The target is a Crp/Fnr family transcriptional regulator from Bacteroidota.

Target sequence: MLPPFLIAELNRANVSPDLMEQILKHTSFLDVKSQTLLVRPGDVCANVFLVLSGGFVCRYVDDVLDIEKTINFYMPDLHPFMSCVDSFFSGLPTRCELRAISNATLLTISKKDLEALVATDIHFFRFYHSLVTTALQEENDFKLKIISYTSEQLYQYLISTFPGIIQRVPSRFIAEFMGISPEWLSKLKHKI

Starting minibinder sequence: MADSNDILLEVLEDAHRAYEKDLKESLEAWRELRRARRRSGDGGDDDEDEEVEEMLERLLRLVRSLLRRNERARERRRRRRRR

Predicted starting complex, target first:
Amino acid sequence: MLPPFLIAELNRANVSPDLMEQILKHTSFLDVKSQTLLVRPGDVCANVFLVLSGGFVCRYVDDVLDIEKTINFYMPDLHPFMSCVDSFFSGLPTRCELRAISNATLLTISKKDLEALVATDIHFFRFYHSLVTTALQEENDFKLKIISYTSEQLYQYLISTFPGIIQRVPSRFIAEFMGISPEWLSKLKHKI
Amino acid sequence: MADSNDILLEVLEDAHRAYEKDLKESLEAWRELRRARRRSGDGGDDDEDEEVEEMLERLLRLVRSLLRRNERARERRRRRRRR
Repeated sequence: MLPPFLIAELNRANVSPDLMEQILKHTSFLDVKSQTLLVRPGDVCANVFLVLSGGFVCRYVDDVLDIEKTINFYMPDLHPFMSCVDSFFSGLPTRCELRAISNATLLTISKKDLEALVATDIHFFRFYHSLVTTALQEENDFKLKIISYTSEQLYQYLISTFPGIIQRVPSRFIAEFMGISPEWLSKLKHKI
Repeated sequence: MADSNDILLEVLEDAHRAYEKDLKESLEAWRELRRARRRSGDGGDDDEDEEVEEMLERLLRLVRSLLRRNERARERRRRRRRR
């Protein structure tokens, strides 16, 4: 069963009931336990996930260089469409992980099945590419904005823009995203 | 060493370049299909075919603009570090 908000978006895009049935046919439901690595560094991530409940972080991980950096958060009310974007479009192994930060439920569909639908229906073609380009543009704007912020500005931006993020995402991943120590984040939490 | 902010942009830029490649390949395939249809005299969904080609061209321009914005942002950061 596709969630009501997605059915509404597909209706607005003039996607037919027959095409919605084809989308559902290629869609799977997943239950994922907290701390599960849905995608590991070195995997090819050829799926899009829609987060229905719970949340995920995307982390760049390089064990050789000892680098770990949280680069995105995914939750139903924040950024529900999830993938490893460095792998999804290229088909190359990802340098990232997708880690559940709570028990979560997802829908998933493969890139191959999406592309087949895109090739056969102009309404889905418009819907898919509109979603992709909007997501890429919004993430680019967000990233360019936050790299100019001080730690205090970034913290204020996160809590005002993403209500409840501090309570929903473990502090270590928020500190990783911000590029600060957990101790500095703790100070910011108390100061504000 | 990889700067923390460089990682944020680098992952996104890799996605932009890969999507750009996919769009370019789709556009060329679509142009070949349209040329073949015109040679055979099959004038089926000409308006729809034109819309798909125009949309692919627009998407390519959008993705290329995102890559330029990131390049300009990186250059501004390099200049500020050199000062």

All structures here are computed, and every effect on binding is an estimate that no experiment has tested.

Is binding lost with Glu10→Asp/Leu12→Ile in the binder? Yes, it is predicted to decline. The shorter Asp10 gives up a salt bridge to the target's Arg95, and the binder's Asp14 loses its own bridge to that arginine. Ile12 still touches the target's Lys143 but no longer Glu139. Even conservative mutations change a side chain's reach, and the starting design remains the current lead.

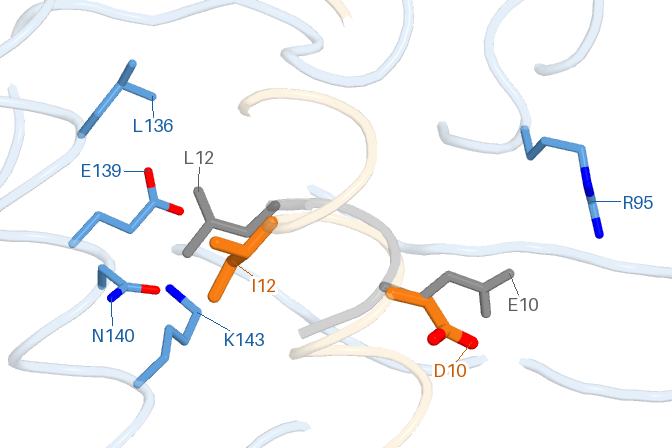
Glu10→Asp/Leu12→Ile near the target's Arg95, Glu139 and Lys143, with old side chains in gray, new ones in orange and target residues in blue. The close-ups each come from a single predicted structure, whose polar contacts are dashed; the discussion ignores those that don't recur across predictions.

Is the binder worse than the current lead after Ser4→Tyr/Tyr19→Phe/Asp22→Glu/Leu66→Gln? Yes, it is expected to bind worse. Without its hydroxyl, residue 19 loses a hydrogen bond to the target's His129, while Glu22 drops the salt bridge to Lys111. These losses may outweigh the new hydrogen bonds from Tyr4 to the target's backbone and from Gln66 to its Asn140.

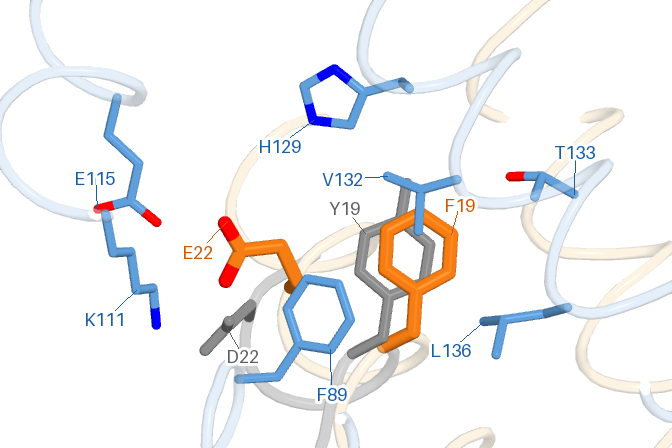
Tyr19→Phe/Asp22→Glu beside the target's Phe89, Lys111, Glu115 and His129.

Does the Val11→Glu/Ala18→Phe/Glu48→Val/Met55→Gln mutant outperform the current lead? No, its predicted binding falls far short. In the first helix, Val11 rests against the target's Tyr60 and Ile71, whereas charged Glu11 finds no stable partner, and Phe18 reaches nothing new. In the second helix, Val48 lets go of the target's Ile122, and Gln55 of its Arg126. Lost packing is a plausible cause.

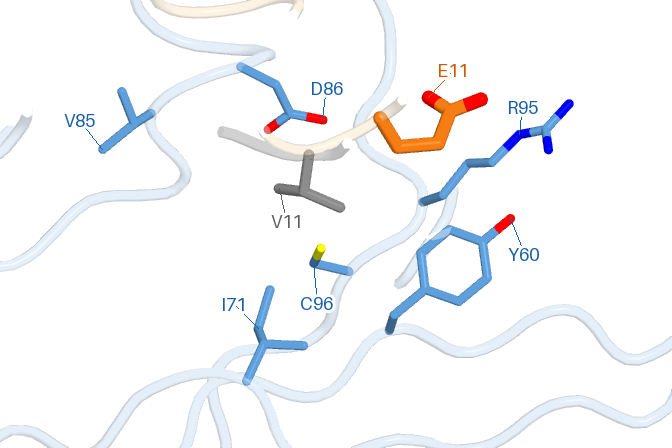
Val11→Glu near the target's Tyr60, Ile71 and Asp86.

If you tried Glu51→Tyr/Leu66→Asn, what would you anticipate? Essentially no change in predicted binding. Tyr51 lies against the target's Arg126 instead of forming a salt bridge, and leaves Ile122. Asn66 loses the target's Leu136 but hydrogen-bonds to Gln137. These exchanges on the second helix seem tolerated, though neither is kept.

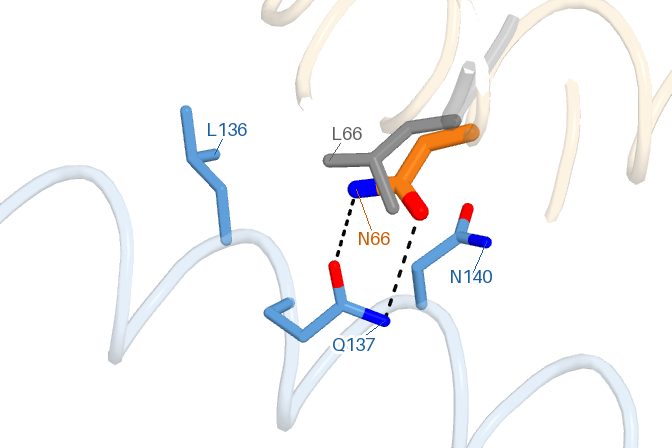
Leu66→Asn with the target's Leu136, Gln137 and Asn140.

Can you tell whether binding gets worse or better with Asn5→Met/Ile7→Phe/Leu12→Lys/Met55→Val? Much worse, by prediction. Met5 shifts from the target's Ile147 to Ile146, and Phe7 trades its Lys69 for Leu65 and Ile67. Lys12 loses the target's Glu139 and stays beside Lys143, where a second positive charge may be unwelcome. The smaller Val55 also loses the target's Arg126, so no single mutation can be blamed.

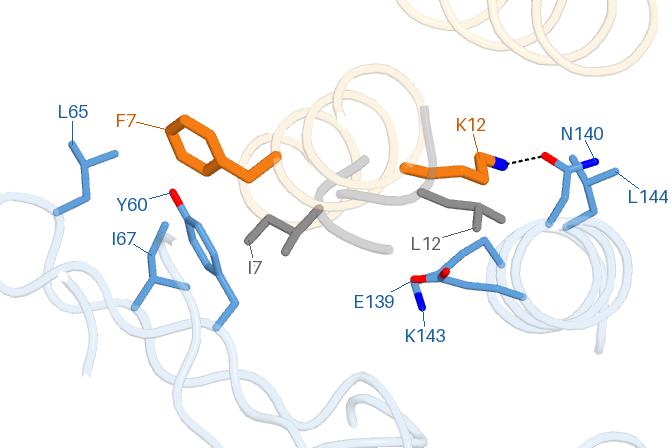
Ile7→Phe/Leu12→Lys near the target's Tyr60, Leu65, Ile67 and Lys143.

Any binding benefit from Leu66→Phe/Arg69→Trp? None, the pair is a large predicted liability. Trp69 lies against the target's Lys143 and Leu144 but cannot replace arginine's salt bridge to Asp141. Phe66 loses touch with the target's Asn140, and the binder's Asn70 loses its hydrogen bond to that same residue. Two bulky rings seem a poor match for this largely polar patch.

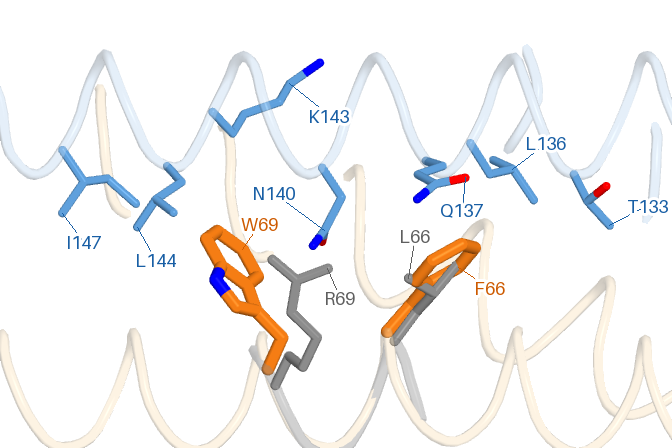
Leu66→Phe/Arg69→Trp along the target's Gln137, Asn140, Lys143 and Leu144.

Is binding lost with Glu10→His/Val11→Ala/Leu12→Met/Leu59→Thr? Yes, computed binding declines. His10 and Ala11 make no lasting contact, so residue 11 leaves the target's Tyr60 and Ile71, and both salt bridges to Arg95 vanish again. Met12 exchanges the target's Glu139 for Asn140, while Thr59 loses His129 and only grazes Thr133. The middle of the first helix appears sensitive to lost contact.

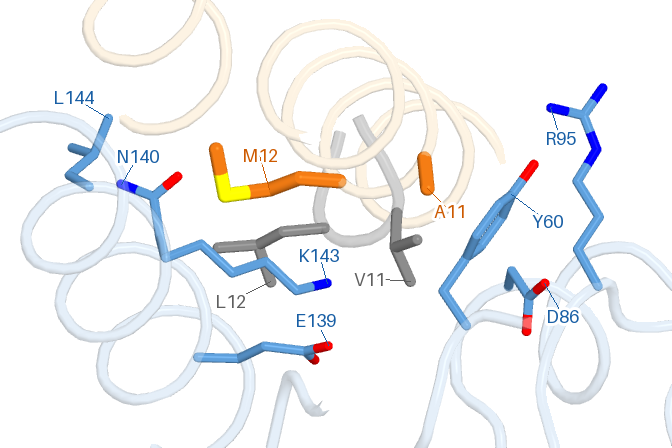
Val11→Ala/Leu12→Met near the target's Tyr60, Asn140 and Lys143.

Does Leu8→Glu/Val52→Gly make a worse binder than the current lead? Yes, it is modeled to bind worse. Glu8 keeps leucine's neighbors and adds salt bridges to the target's Lys69 and Lys143, but Gly52 nearly abandons its Ile122 and Phe125. Glycine can also destabilize a helix, and partly burying a charge is costly, so either mutation could be responsible.

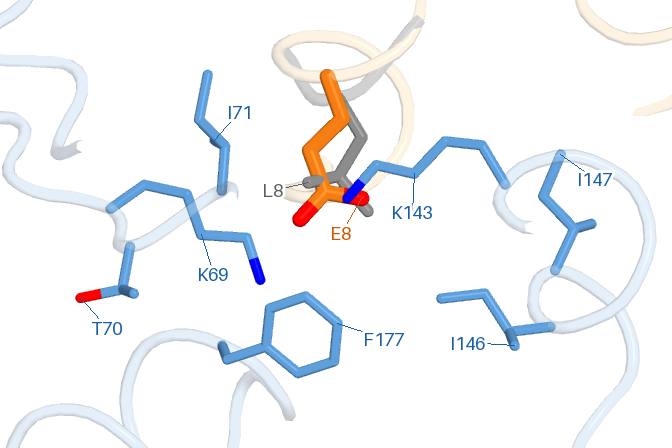
Leu8→Glu among the target's Lys69, Ile71 and Lys143.

Does the Leu9→Trp/Asp14→Glu mutant outperform the current lead at binding? No, it is predicted to underperform badly. Trp9 keeps the target's Leu144 and Ile147 and adds Lys143. Glu14 retains the bridge to the target's Arg95 but approaches its negatively charged Asp86. Crowding or repulsion may contribute, though the contacts do not explain so large a drop.

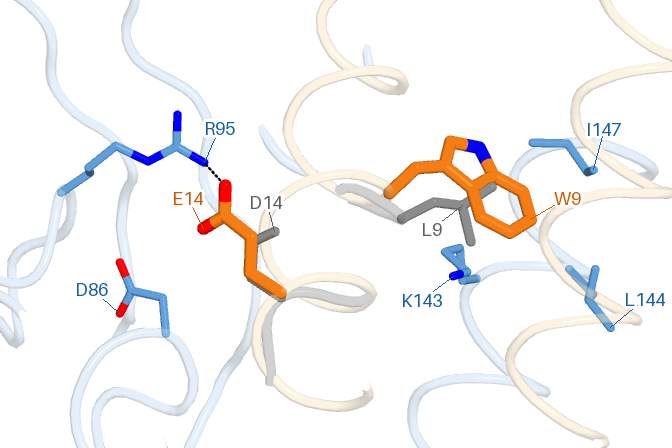
Leu9→Trp/Asp14→Glu with the target's Asp86, Arg95, Leu144 and Ile147.

What would you anticipate from Val11→Ile/His16→Phe/Ala18→Val/Leu62→Tyr? A decline in predicted binding. Ile11 loses the target's Ile71, Tyr62 moves from its Thr133 to Gln137, and Phe16 and Val18 gain no partners. The binder's Ser4, Ile7 and Leu8 all part from the target's Lys69, suggesting that the added bulk changes how the first helix sits.

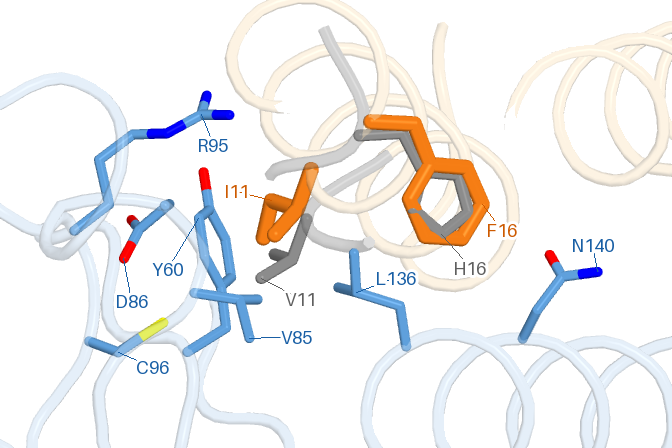
Val11→Ile/His16→Phe near the target's Tyr60, Leu136 and Asn140.

Can you tell whether binding gets worse or better with Glu10→Met/His16→Asn? Better, according to the prediction, and this mutant becomes the current lead. Met10 replaces a salt bridge with packing against the target's Tyr60 and Arg95, staying engaged where aspartate and histidine did not. Where His16 leaned on the target's Leu136 and Asn140, Asn16 hydrogen-bonds to Asn140, a natural partner for an amide. Either mutation or both may supply the gain.

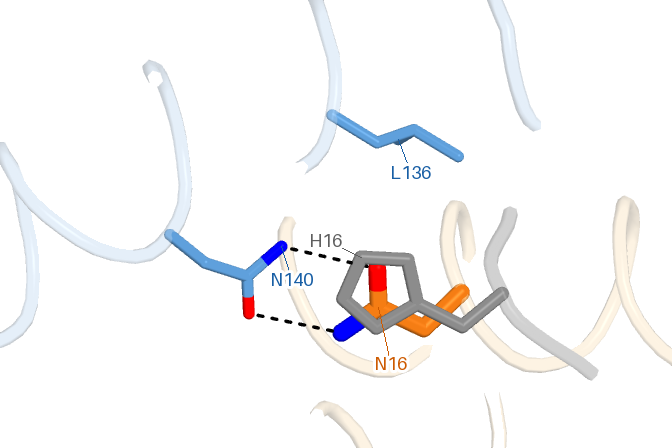
His16→Asn beside the target's Leu136 and Asn140.

Any binding benefit from Asn5→Tyr/Leu8→Tyr/Leu59→Ser/Arg69→Ala? None, together they are a predicted liability. Tyr8 adds hydrogen bonds to the target's Lys69 and the backbone of Thr70 and Phe177. However, Tyr5 loses a hydrogen bond to the backbone of the target's Ile147, and Ser59 leaves its His129. The salt bridges from binder positions 69 and 14 to the target's Asp141 and Arg95 also disappear, perhaps tipping the balance.

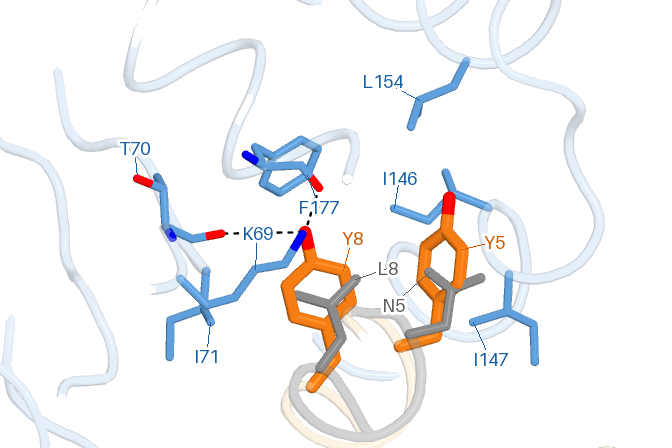
Asn5→Tyr/Leu8→Tyr near the target's Lys69, Thr70, Ile147 and Phe177.

Is binding lost with Glu51→His/Leu62→Val? No, it is predicted to be preserved. His51 hydrogen-bonds to the target's Arg126 in place of the salt bridge, and Val62 touches its Thr133 as well as Gln137. Once more, a charge at binder position 51 looks dispensable. The current lead stays.

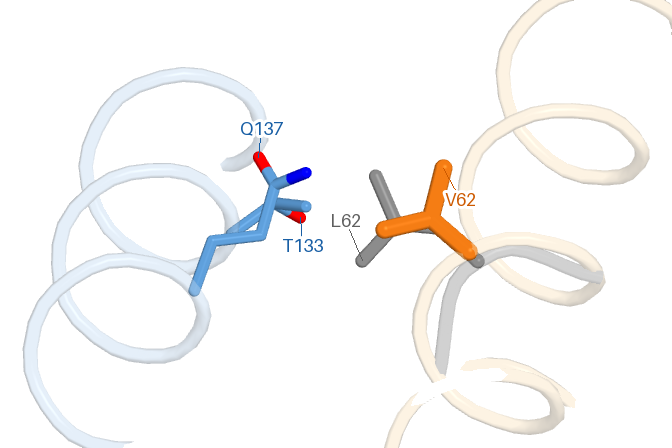
Leu62→Val with the target's Thr133 and Gln137.

Is the binder worse than the current lead after Asp22→Tyr/Arg69→Phe? Yes, it is expected to bind worse. Tyr22 gives up the salt bridge to the target's Lys111 but replaces a like-charge encounter with Glu115 by a hydrogen bond. Phe69 loses the bridge to the target's Asp141 and scarcely reaches Leu144. Since every mutant lacking the binder's Arg69 falls behind, its removal is the likelier cause.

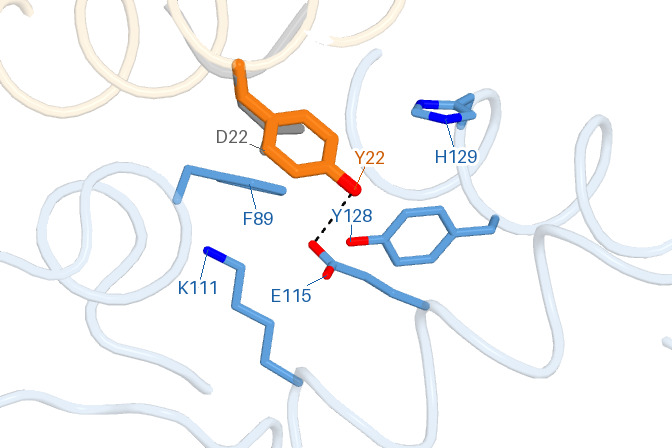
Asp22→Tyr among the target's Phe89, Lys111 and Glu115.

Does the Ser4→Gln/Asn5→Ala/Asp22→Tyr/Leu59→Asn mutant outperform the current lead? Yes, it is predicted to bind better and takes over as the current lead. Ser4 hydrogen-bonded to the target's Lys69, whereas the longer Gln4 bonds to the backbone of Thr70, Glu176 and Phe177, a job suited to an amide that both donates and accepts. Tyr22 again meets the target's Phe89 and Glu115. These contacts may outweigh Ala5's lost hydrogen bond to the target's Ile147 and Asn59's lost contact with its His129, though no mutation is tested alone.

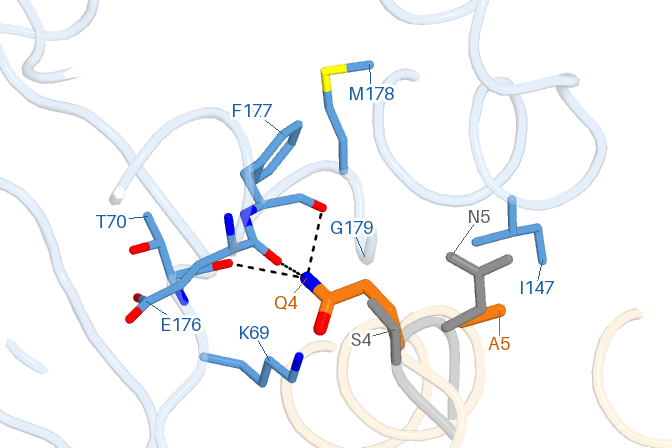
Ser4→Gln/Asn5→Ala near the target's Thr70, Ile147, Glu176 and Phe177.

If you tried Leu8→Tyr/Trp30→Tyr, what would you anticipate? Essentially no change in computed binding, so neither is kept. Tyr8 retains leucine's partners, adds the target's Ile146 and Phe177, and hydrogen-bonds to the latter's backbone. Binder residue 30 has no lasting target contact in either form. Extra contacts alone do not assure a predicted gain.

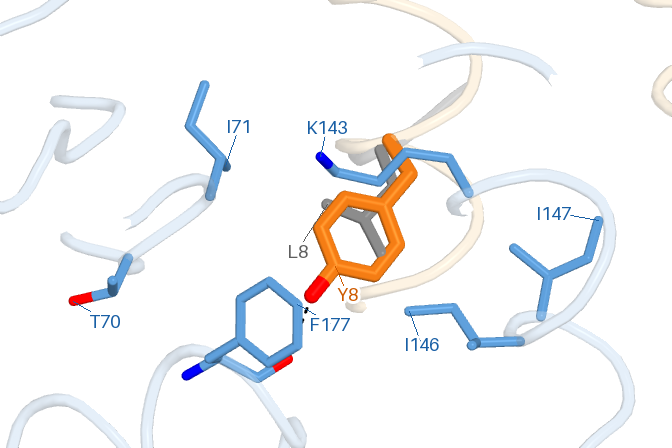
Leu8→Tyr among the target's Ile71, Ile146, Ile147 and Phe177.

The best design overall carries Ser4→Gln/Asn5→Ala/Glu10→Met/His16→Asn/Asp22→Tyr/Leu59→Asn. It is predicted to bind better than the start, with a confidently modeled interface.

Final sequence: MADQADILLMVLEDANRAYEKYLKESLEAWRELRRARRRSGDGGDDDEDEEVEEMLERNLRLVRSLLRRNERARERRRRRRRR

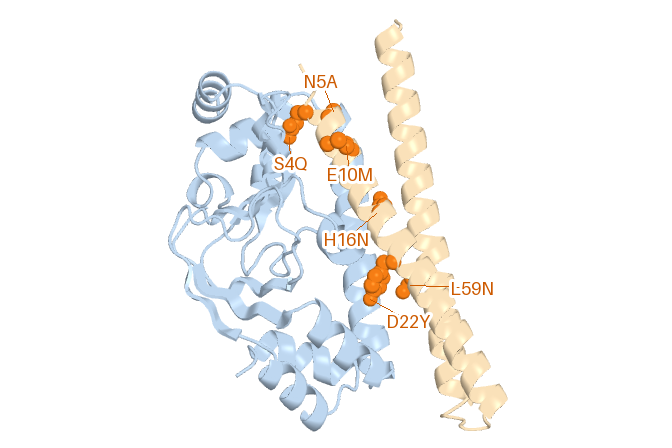
The final complex, with the target in pale blue, the binder in pale orange and side chains that differ from the start as orange spheres.

For this target, the predictions favor a first helix with a nonpolar face of moderate bulk. The binder's Ile7, Leu8, Met10 and Val11 cover the target's Tyr60 and Ile71, while its Leu9 and Leu12 meet the stretch from Glu139 to Ile147. Around that face they favor hydrogen-bonding side chains: Gln4 for the target's backbone near Phe177, Asn16 for its Asn140, and Tyr19 and Tyr22, which rest on its Phe89 and bond to His129 and Glu115. They also favor keeping the binder's Asp14 paired with the target's Arg95.

On the second helix, the predictions favor nonpolar Val52 and Met55 against the target's Ile122 and Phe125, and positively charged Arg69 opposite its Asp141. Binder positions 51, 62 and 66 tolerate some substitution. Because the mutations come in groups, the cautions are inferences: avoid replacing the binder's Val11, Leu12 or Arg69, losing touch with the target's Arg95, shrinking binder residues 52 or 55, and enlarging 9 and 14 together.